Interviewer: The target is a serine/threonine protein kinase from a flowering plant: MEERYEPIKDLGSGNFGVARLAKDKKTGELVAVKYIQRGKKIDENVQREIINHRSLRHPNIIRFKEVFLTPTHLAIVLEYAAGGELFGRICTAGRFSEDEARFFFQQLISGVSYCHSMQICHRDLKLENTLLDGNPAPRLKICDFGFSKSALLHSQPKSTVGTPAYIAPEVLSRKEYDGKIADVWSCGVTLYVMLVGAYPFEDPEDPRDFRKTIGSVGIFSLAFLLPIQPRGLLFRR

The starting design is an 80-residue minibinder: SKEEAEAKKYLRQLKKAFSKVMIQLFKVALAALKAEQSGSPEDEAEADRLEAEWHRLKDEYFKIYKKFKKAAKKYLKAKQ

Here is the predicted structure of the unmutated complex.
Amino acid sequence: MEERYEPIKDLGSGNFGVARLAKDKKTGELVAVKYIQRGKKIDENVQREIINHRSLRHPNIIRFKEVFLTPTHLAIVLEYAAGGELFGRICTAGRFSEDEARFFFQQLISGVSYCHSMQICHRDLKLENTLLDGNPAPRLKICDFGFSKSALLHSQPKSTVGTPAYIAPEVLSRKEYDGKIADVWSCGVTLYVMLVGAYPFEDPEDPRDFRKTIGSVGIFSLAFLLPIQPRGLLFRR
Amino acid sequence: SKEEAEAKKYLRQLKKAFSKVMIQLFKVALAALKAEQSGSPEDEAEADRLEAEWHRLKDEYFKIYKKFKKAAKKYLKAKQ
């Protein structure tokens, strides 16, 4: 298995271990390989990623290809998204036009809706987990299922849910539904950042500046939410 | 401060109202895509019904926003 993948370069590192770009010698395809040191580093998040992600097949979800062991590491082979993070594209543009935001938002909700139809909640959707492929009209690719949860298991990791108090509790199927609501909220934040170029309620880099928060709420309310046409975000008219 | 606490109270309410608006937006999005694909009058009617509820939730958001704006103005004046 290890000989099948010719290493090309490092893609990054983190608490999980390292990720490397490699070429699949059998198919000629580029892949991303995550290497996690065997032992304590293979934690619940790694196990959830494998269990939940491997069953998903959708154009807007990073394809899980396989997993194998080396003498020292667990290797997870994934689709390579050559276009980088959606966040990076937004930063370069400042913000997206309505047409460009619609293009990516349609793909985002398609991927999230698919996960939910498979009874899987991502629960950590954010701009860093939203990648782009290398096509001229890039495809959006959801990645990083380390916090995902199967609705079939009837449990919800309480310690990993961001700000659940903002979700309407009266829309209950118990713990499964809270996870889907969290994903929907994250899609909304993503849409806002695409159209405005800033976070709607708090700057993640400076959450303590309440004066800035007041300004952001005003811009979100009057510049984004007031004029929005729900169907205009989904269909070119 | 009292002004800060009051403004943050309405901010919490505003975030909850925003969540309801965005959940409903997602429902409208899915229903509208289904109606576009099917061409069915029944699917279009469901999308319309969900969109009407979205507008009600948006109105509720802006009622809370007015209260937040008033409290935030008091907070900003108190910080002078």

Where do they meet?

Designer: Two binder helices cover a largely helical, hydrophobic surface. The first reaches target residues including I109, W185 and F201; the second follows F210 through L226 and brings acidic side chains to R231. Here, residues numbered above 100 are the target's, and the rest the binder's. All structures and outcomes are computed, with no experiment behind them.

Interviewer: Each mutant is compared with its parent, the best design so far. What about K to R at position 15?

Designer: K15 rests on F201 and forms a salt bridge with E202. The swap is computed to be neutral. Arginine keeps F201 but loses the bridge, suggesting that pairing matters little.

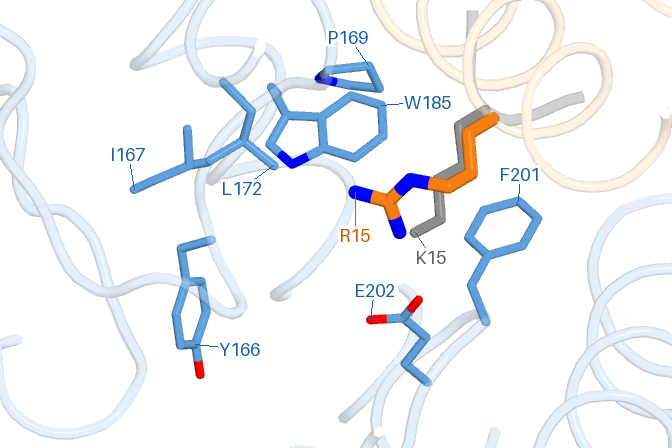
K to R at position 15, old side chain gray and new orange, with target residues including F201 and E202 in blue. Here and below, any dashes link polar atoms that lie close in one sampled model; the text counts only contacts that most of the models share.

Interviewer: And F to A at position 18, with S to K at 19?

Designer: Both touch W185, and F18 also meets F201 and F220. This mutant comes out far ahead in the prediction and becomes the parent. A18 retains F201 and F220, and K19 retains W185, while L11 gains T213, V21 gains L225 and M22 gains W185. Removing the bulky ring may let the helix settle closer, though neither swap is isolated.

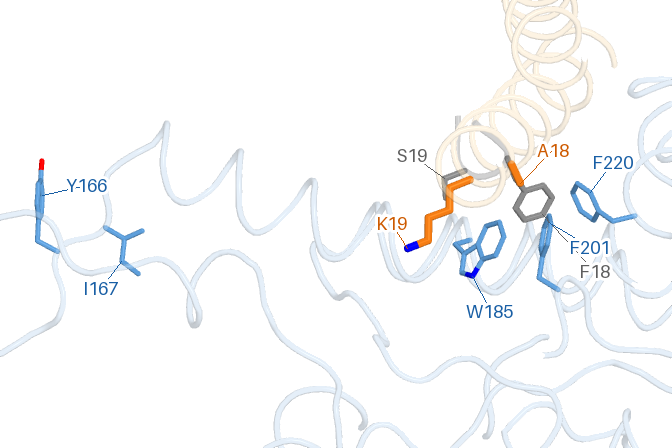
F to A at position 18 and S to K at 19, near W185, F201 and F220.

Interviewer: K to I at position 19, L to M at 30 and A to D at 47?

Designer: K19 touches W185, L30 touches S113, and A47 makes a backbone hydrogen bond to R231. The combination is computed to be unfavorable. All three keep their partners, but D47 now forms a salt bridge with R231 and E44 loses its own. The added acid may merely displace another.

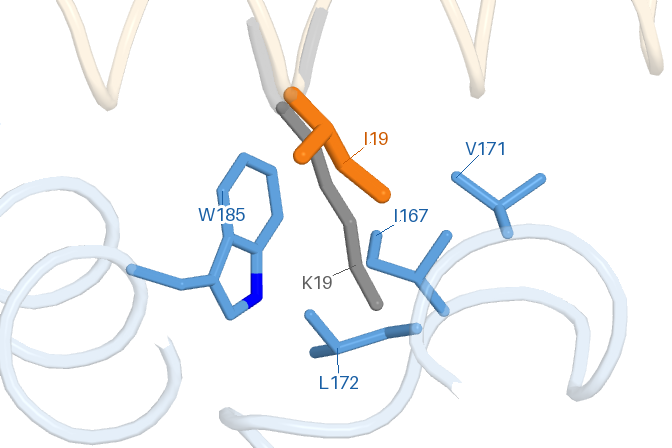
K to I at position 19, beside W185.

Interviewer: What about K to Q at position 15, E to N at 44 and F to D at 68?

Designer: In this parent, K15 meets F201 and pairs with D203, E44 pairs with R231, and F68 covers I214 and V217. The mutant falls far behind in the prediction, with no reliable placement. Putting a charge against hydrophobic side chains is my main suspect.

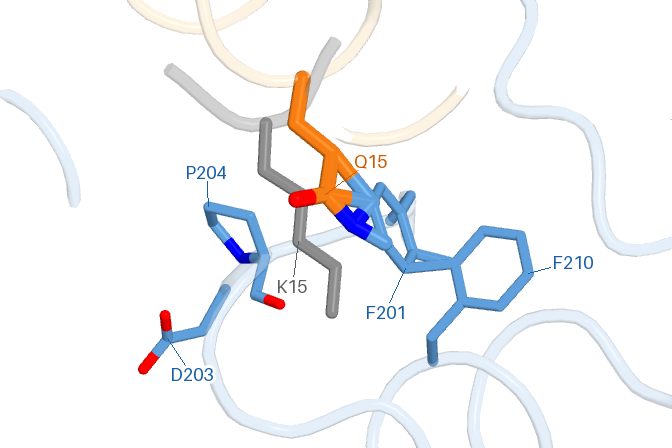
K to Q at position 15, near F201 and D203.

Interviewer: A to F at position 7, with K to Q at 79?

Designer: A7 sits against F210, and K79 grazes R211. The prediction puts this level with the parent. F7 spreads onto T213 and I214, and Q79 meets F210, but K8 loses F210 and Y75 loses I214, so the changes may cancel.

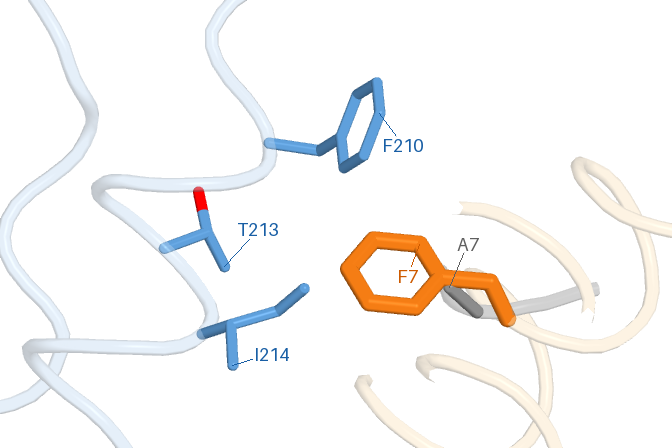
A to F at position 7, with F210, T213 and I214.

Interviewer: And A to G at position 47 alone?

Designer: A47 has that backbone bond to R231. The swap is computed to be strongly unfavorable, leaving no dependable pose. Glycine could make the same bond, so its flexibility weakening the helix is a likelier cause.

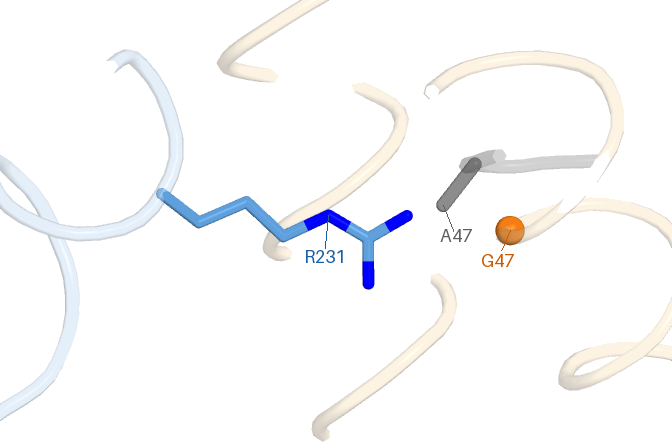
A to G at position 47 near R231, with the mutant laid onto the parent's pose.

Interviewer: E to V at position 44?

Designer: E44 forms a salt bridge with R231. Valine comes out ahead in the prediction and is carried forward. It only brushes R231, and K19 loses W185, so the contacts don't explain the gain. With D48 and E51 nearby, this acid may be dispensable.

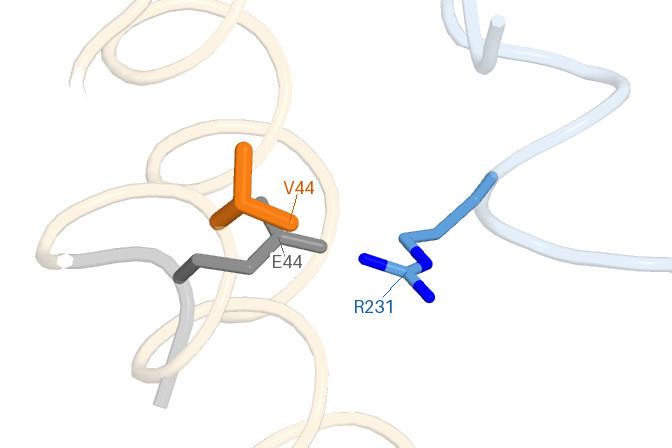
E to V at position 44, beside R231.

Interviewer: How about L to M at position 11 and F to L at 26?

Designer: L11 touches T213, while F26 lies among I109, V112, V184 and C187. The pair lands far behind in the prediction and cannot be confidently placed. Both swaps stay hydrophobic, so shape may be at fault, at either position.

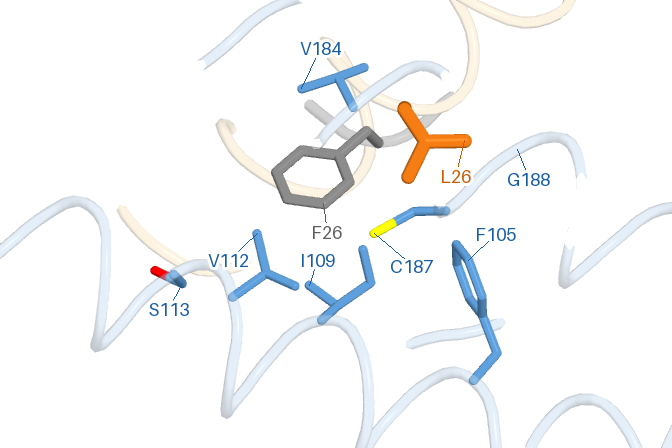
F to L at position 26, among I109, V112, V184 and C187.

Interviewer: E to M at position 4?

Designer: E4 leans on F210. The computed result is essentially unchanged, so the parent stays. Methionine also meets F210, which apparently accepts either side chain.

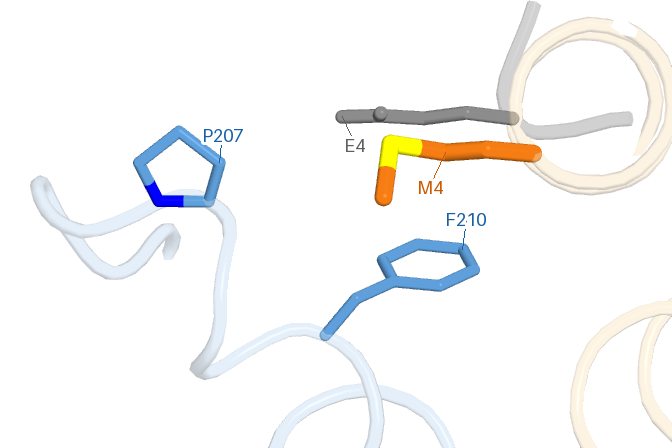
E to M at position 4, near P207 and F210.

Interviewer: Suppose that swap joins F to V at position 26 and K to L at 27?

Designer: E4 and F26 sit as described, and K27 has no steady partner. Together the swaps are computed to be favorable, giving a new parent. M4 keeps F210, V26 retains V184 and C187, and L27 reaches V184. K19 and I23 also gain W185, and A29 gains F105. Since M4 alone is neutral, a smaller residue at 26 beside a hydrophobic one at 27 plausibly improves the fit.

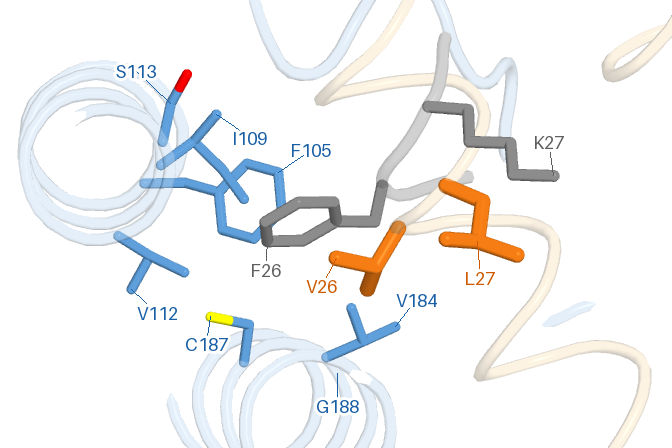
F to V at position 26 and K to L at 27, near V184 and C187.

Interviewer: Then V to Y at position 26, with E to L at 36?

Designer: V26 contacts V184 and C187, and E36 lies against F235. The prediction leaves this mutant far behind, without a trustworthy pose. Tyrosine may crowd the site or bury its hydroxyl, though L36 could contribute.

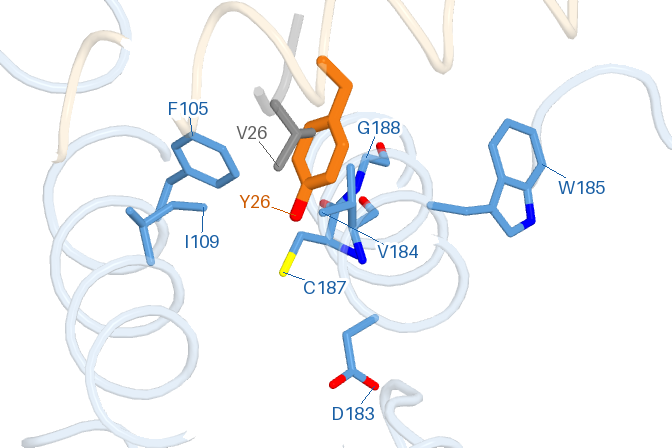
V to Y at position 26 near V184 and C187, with the mutant laid onto the parent's pose.

Interviewer: K to Y at position 8, L to F at 30 and A to G at 72?

Designer: K8 touches F210, L30 touches I109 and S113, and A72 touches I214. The set comes out even in the prediction. Y8 adds a hydrogen bond to the P207 backbone and F30 adds V112 and V184, but G72 gives up I214. Glycine's cost to the helix may offset the gains.

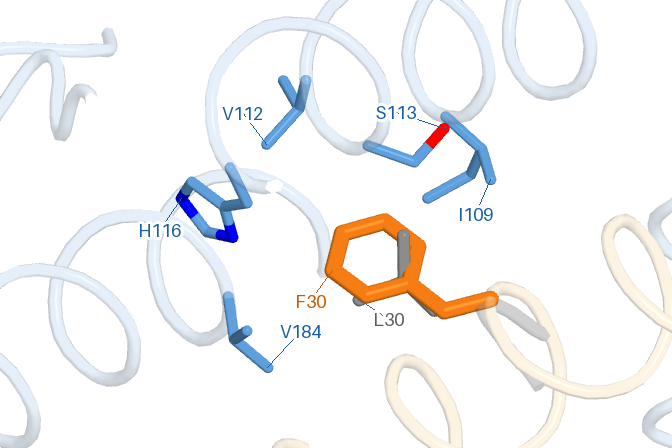
L to F at position 30, with I109, V112, S113 and V184.

Interviewer: What of A to L at position 32 and K to V at 58?

Designer: A32 skims R231, L234 and F235, while K58 lies against L225 and L226 and hydrogen-bonds to their backbone. This is computed to make little difference. L32 settles against R231, and V58 keeps only its packing with L225. Those hydrogen bonds seem expendable, unless L32 compensates.

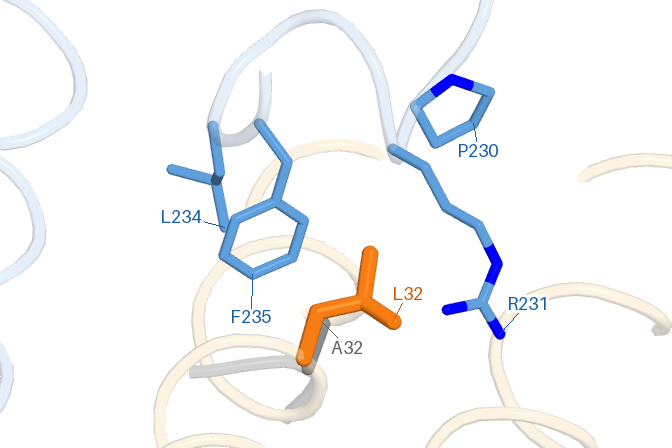
A to L at position 32, near R231, L234 and F235.

Interviewer: V to I at position 26?

Designer: Valine meets V184 and C187. Isoleucine ties with it in the prediction, despite adding F105 and G188. Both branch close to the backbone, a shape that may suit this spot.

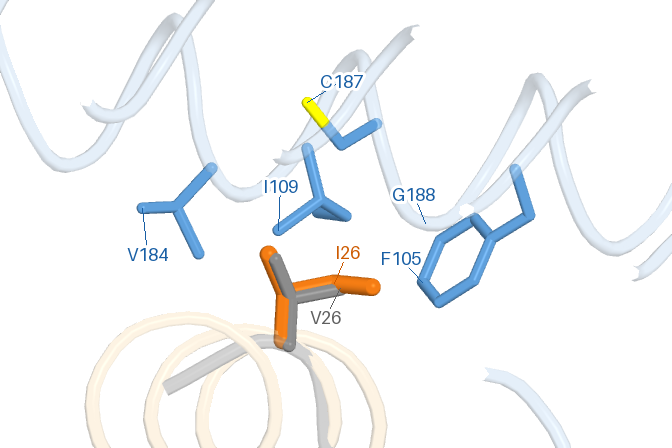
V to I at position 26, among F105, V184, C187 and G188.

Interviewer: K to I at position 19, F to S at 62 and A to W at 72?

Designer: K19 touches W185, F62 covers S221, L225 and L226, and A72 meets I214. The mutant comes out behind in the prediction. I19 adds P169 and F201, and W72 adds F210, but S62 hardly reaches L226, and V21, M22 and W54 lose nearby contacts. Losing the ring is a plausible cause, although I19 also appears in an earlier unfavorable mutant.

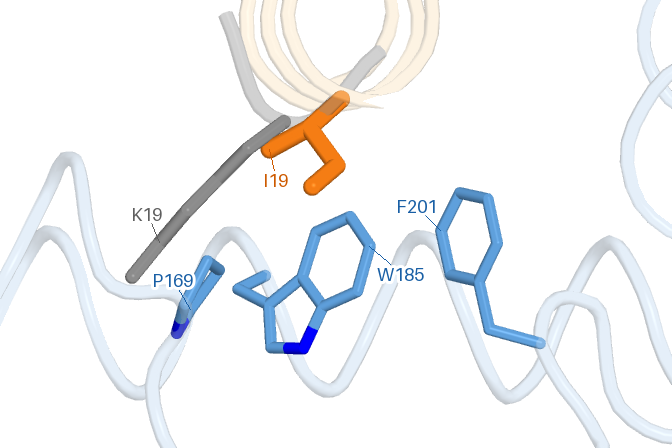
K to I at position 19, with P169, W185 and F201.

Interviewer: And A to V at position 32, with Y to D at 65?

Designer: A32 has only those glancing contacts, whereas Y65 lies across V217, S221 and L222. The pair is computed to be highly unfavorable. The binder shifts, with V32 on L234 and D65 hydrogen-bonding to Y192, and A7, L11 and A18 lose contacts. Aspartate is probably too small and polar to hold the tyrosine's patch.

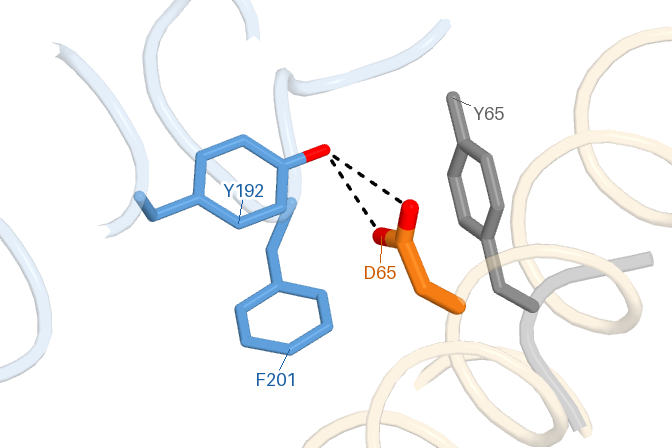
Y to D at position 65 near Y192 and F201, with the parent laid onto the new pose.

Interviewer: K to A at position 8, Y to T at 61 and L to M at 76?

Designer: K8 meets F210 and L76 meets I214. Y61 covers F220, S221 and L225, with a hydrogen bond to S221. In the prediction, this falls behind the parent. A8 keeps F210 and M76 turns to R211, but T61 just grazes L225, and F62 loses its packing. Y61 may therefore support its neighbor too, though its effect isn't isolated.

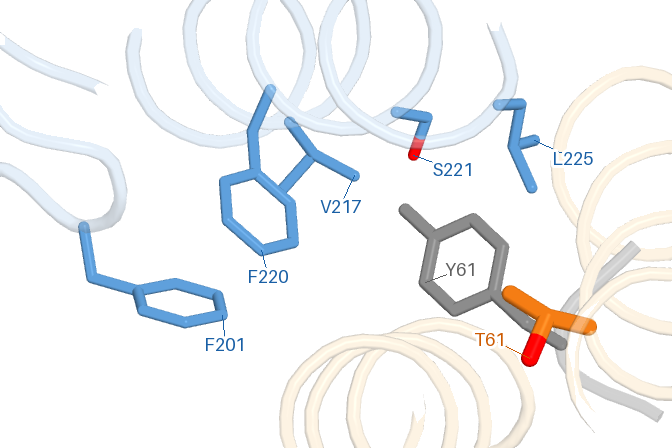
Y to T at position 61, near F220, S221 and L225.

Interviewer: Which design is best overall?

Designer: The one carrying M4, A18, K19, V26, L27 and V44. It comes out far ahead of the start in the prediction, with a confidently modelled interface: SKEMAEAKKYLRQLKKAAKKVMIQLVLVALAALKAEQSGSPEDVAEADRLEAEWHRLKDEYFKIYKKFKKAAKKYLKAKQ

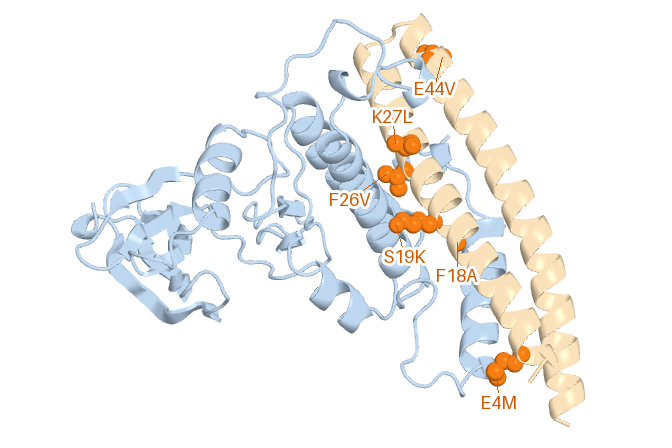
The final complex, target pale blue and binder pale orange, with side chains that differ from the start as orange spheres.

Interviewer: So what does this target want from a binder?

Designer: On the first helix, the predictions favor a compact hydrophobic face: alanine at 18 against F201 and F220, K19, M22 and I23 around W185, and valine or isoleucine at 26 with leucine at 27 against V184. On the second, they favor aromatics at 61, 62, 65 and 68 along the stretch from F210 to L226, though that evidence comes from combined swaps. Near R231, they favor valine at 44 and alanine at 47, with the acids at 48 and 51 supplying salt bridges.

They argue against glycine at 47 and, less directly, against tyrosine at 26, isoleucine at 19 and small polar replacements for those aromatics. Extra contacts alone don't ensure better predicted binding.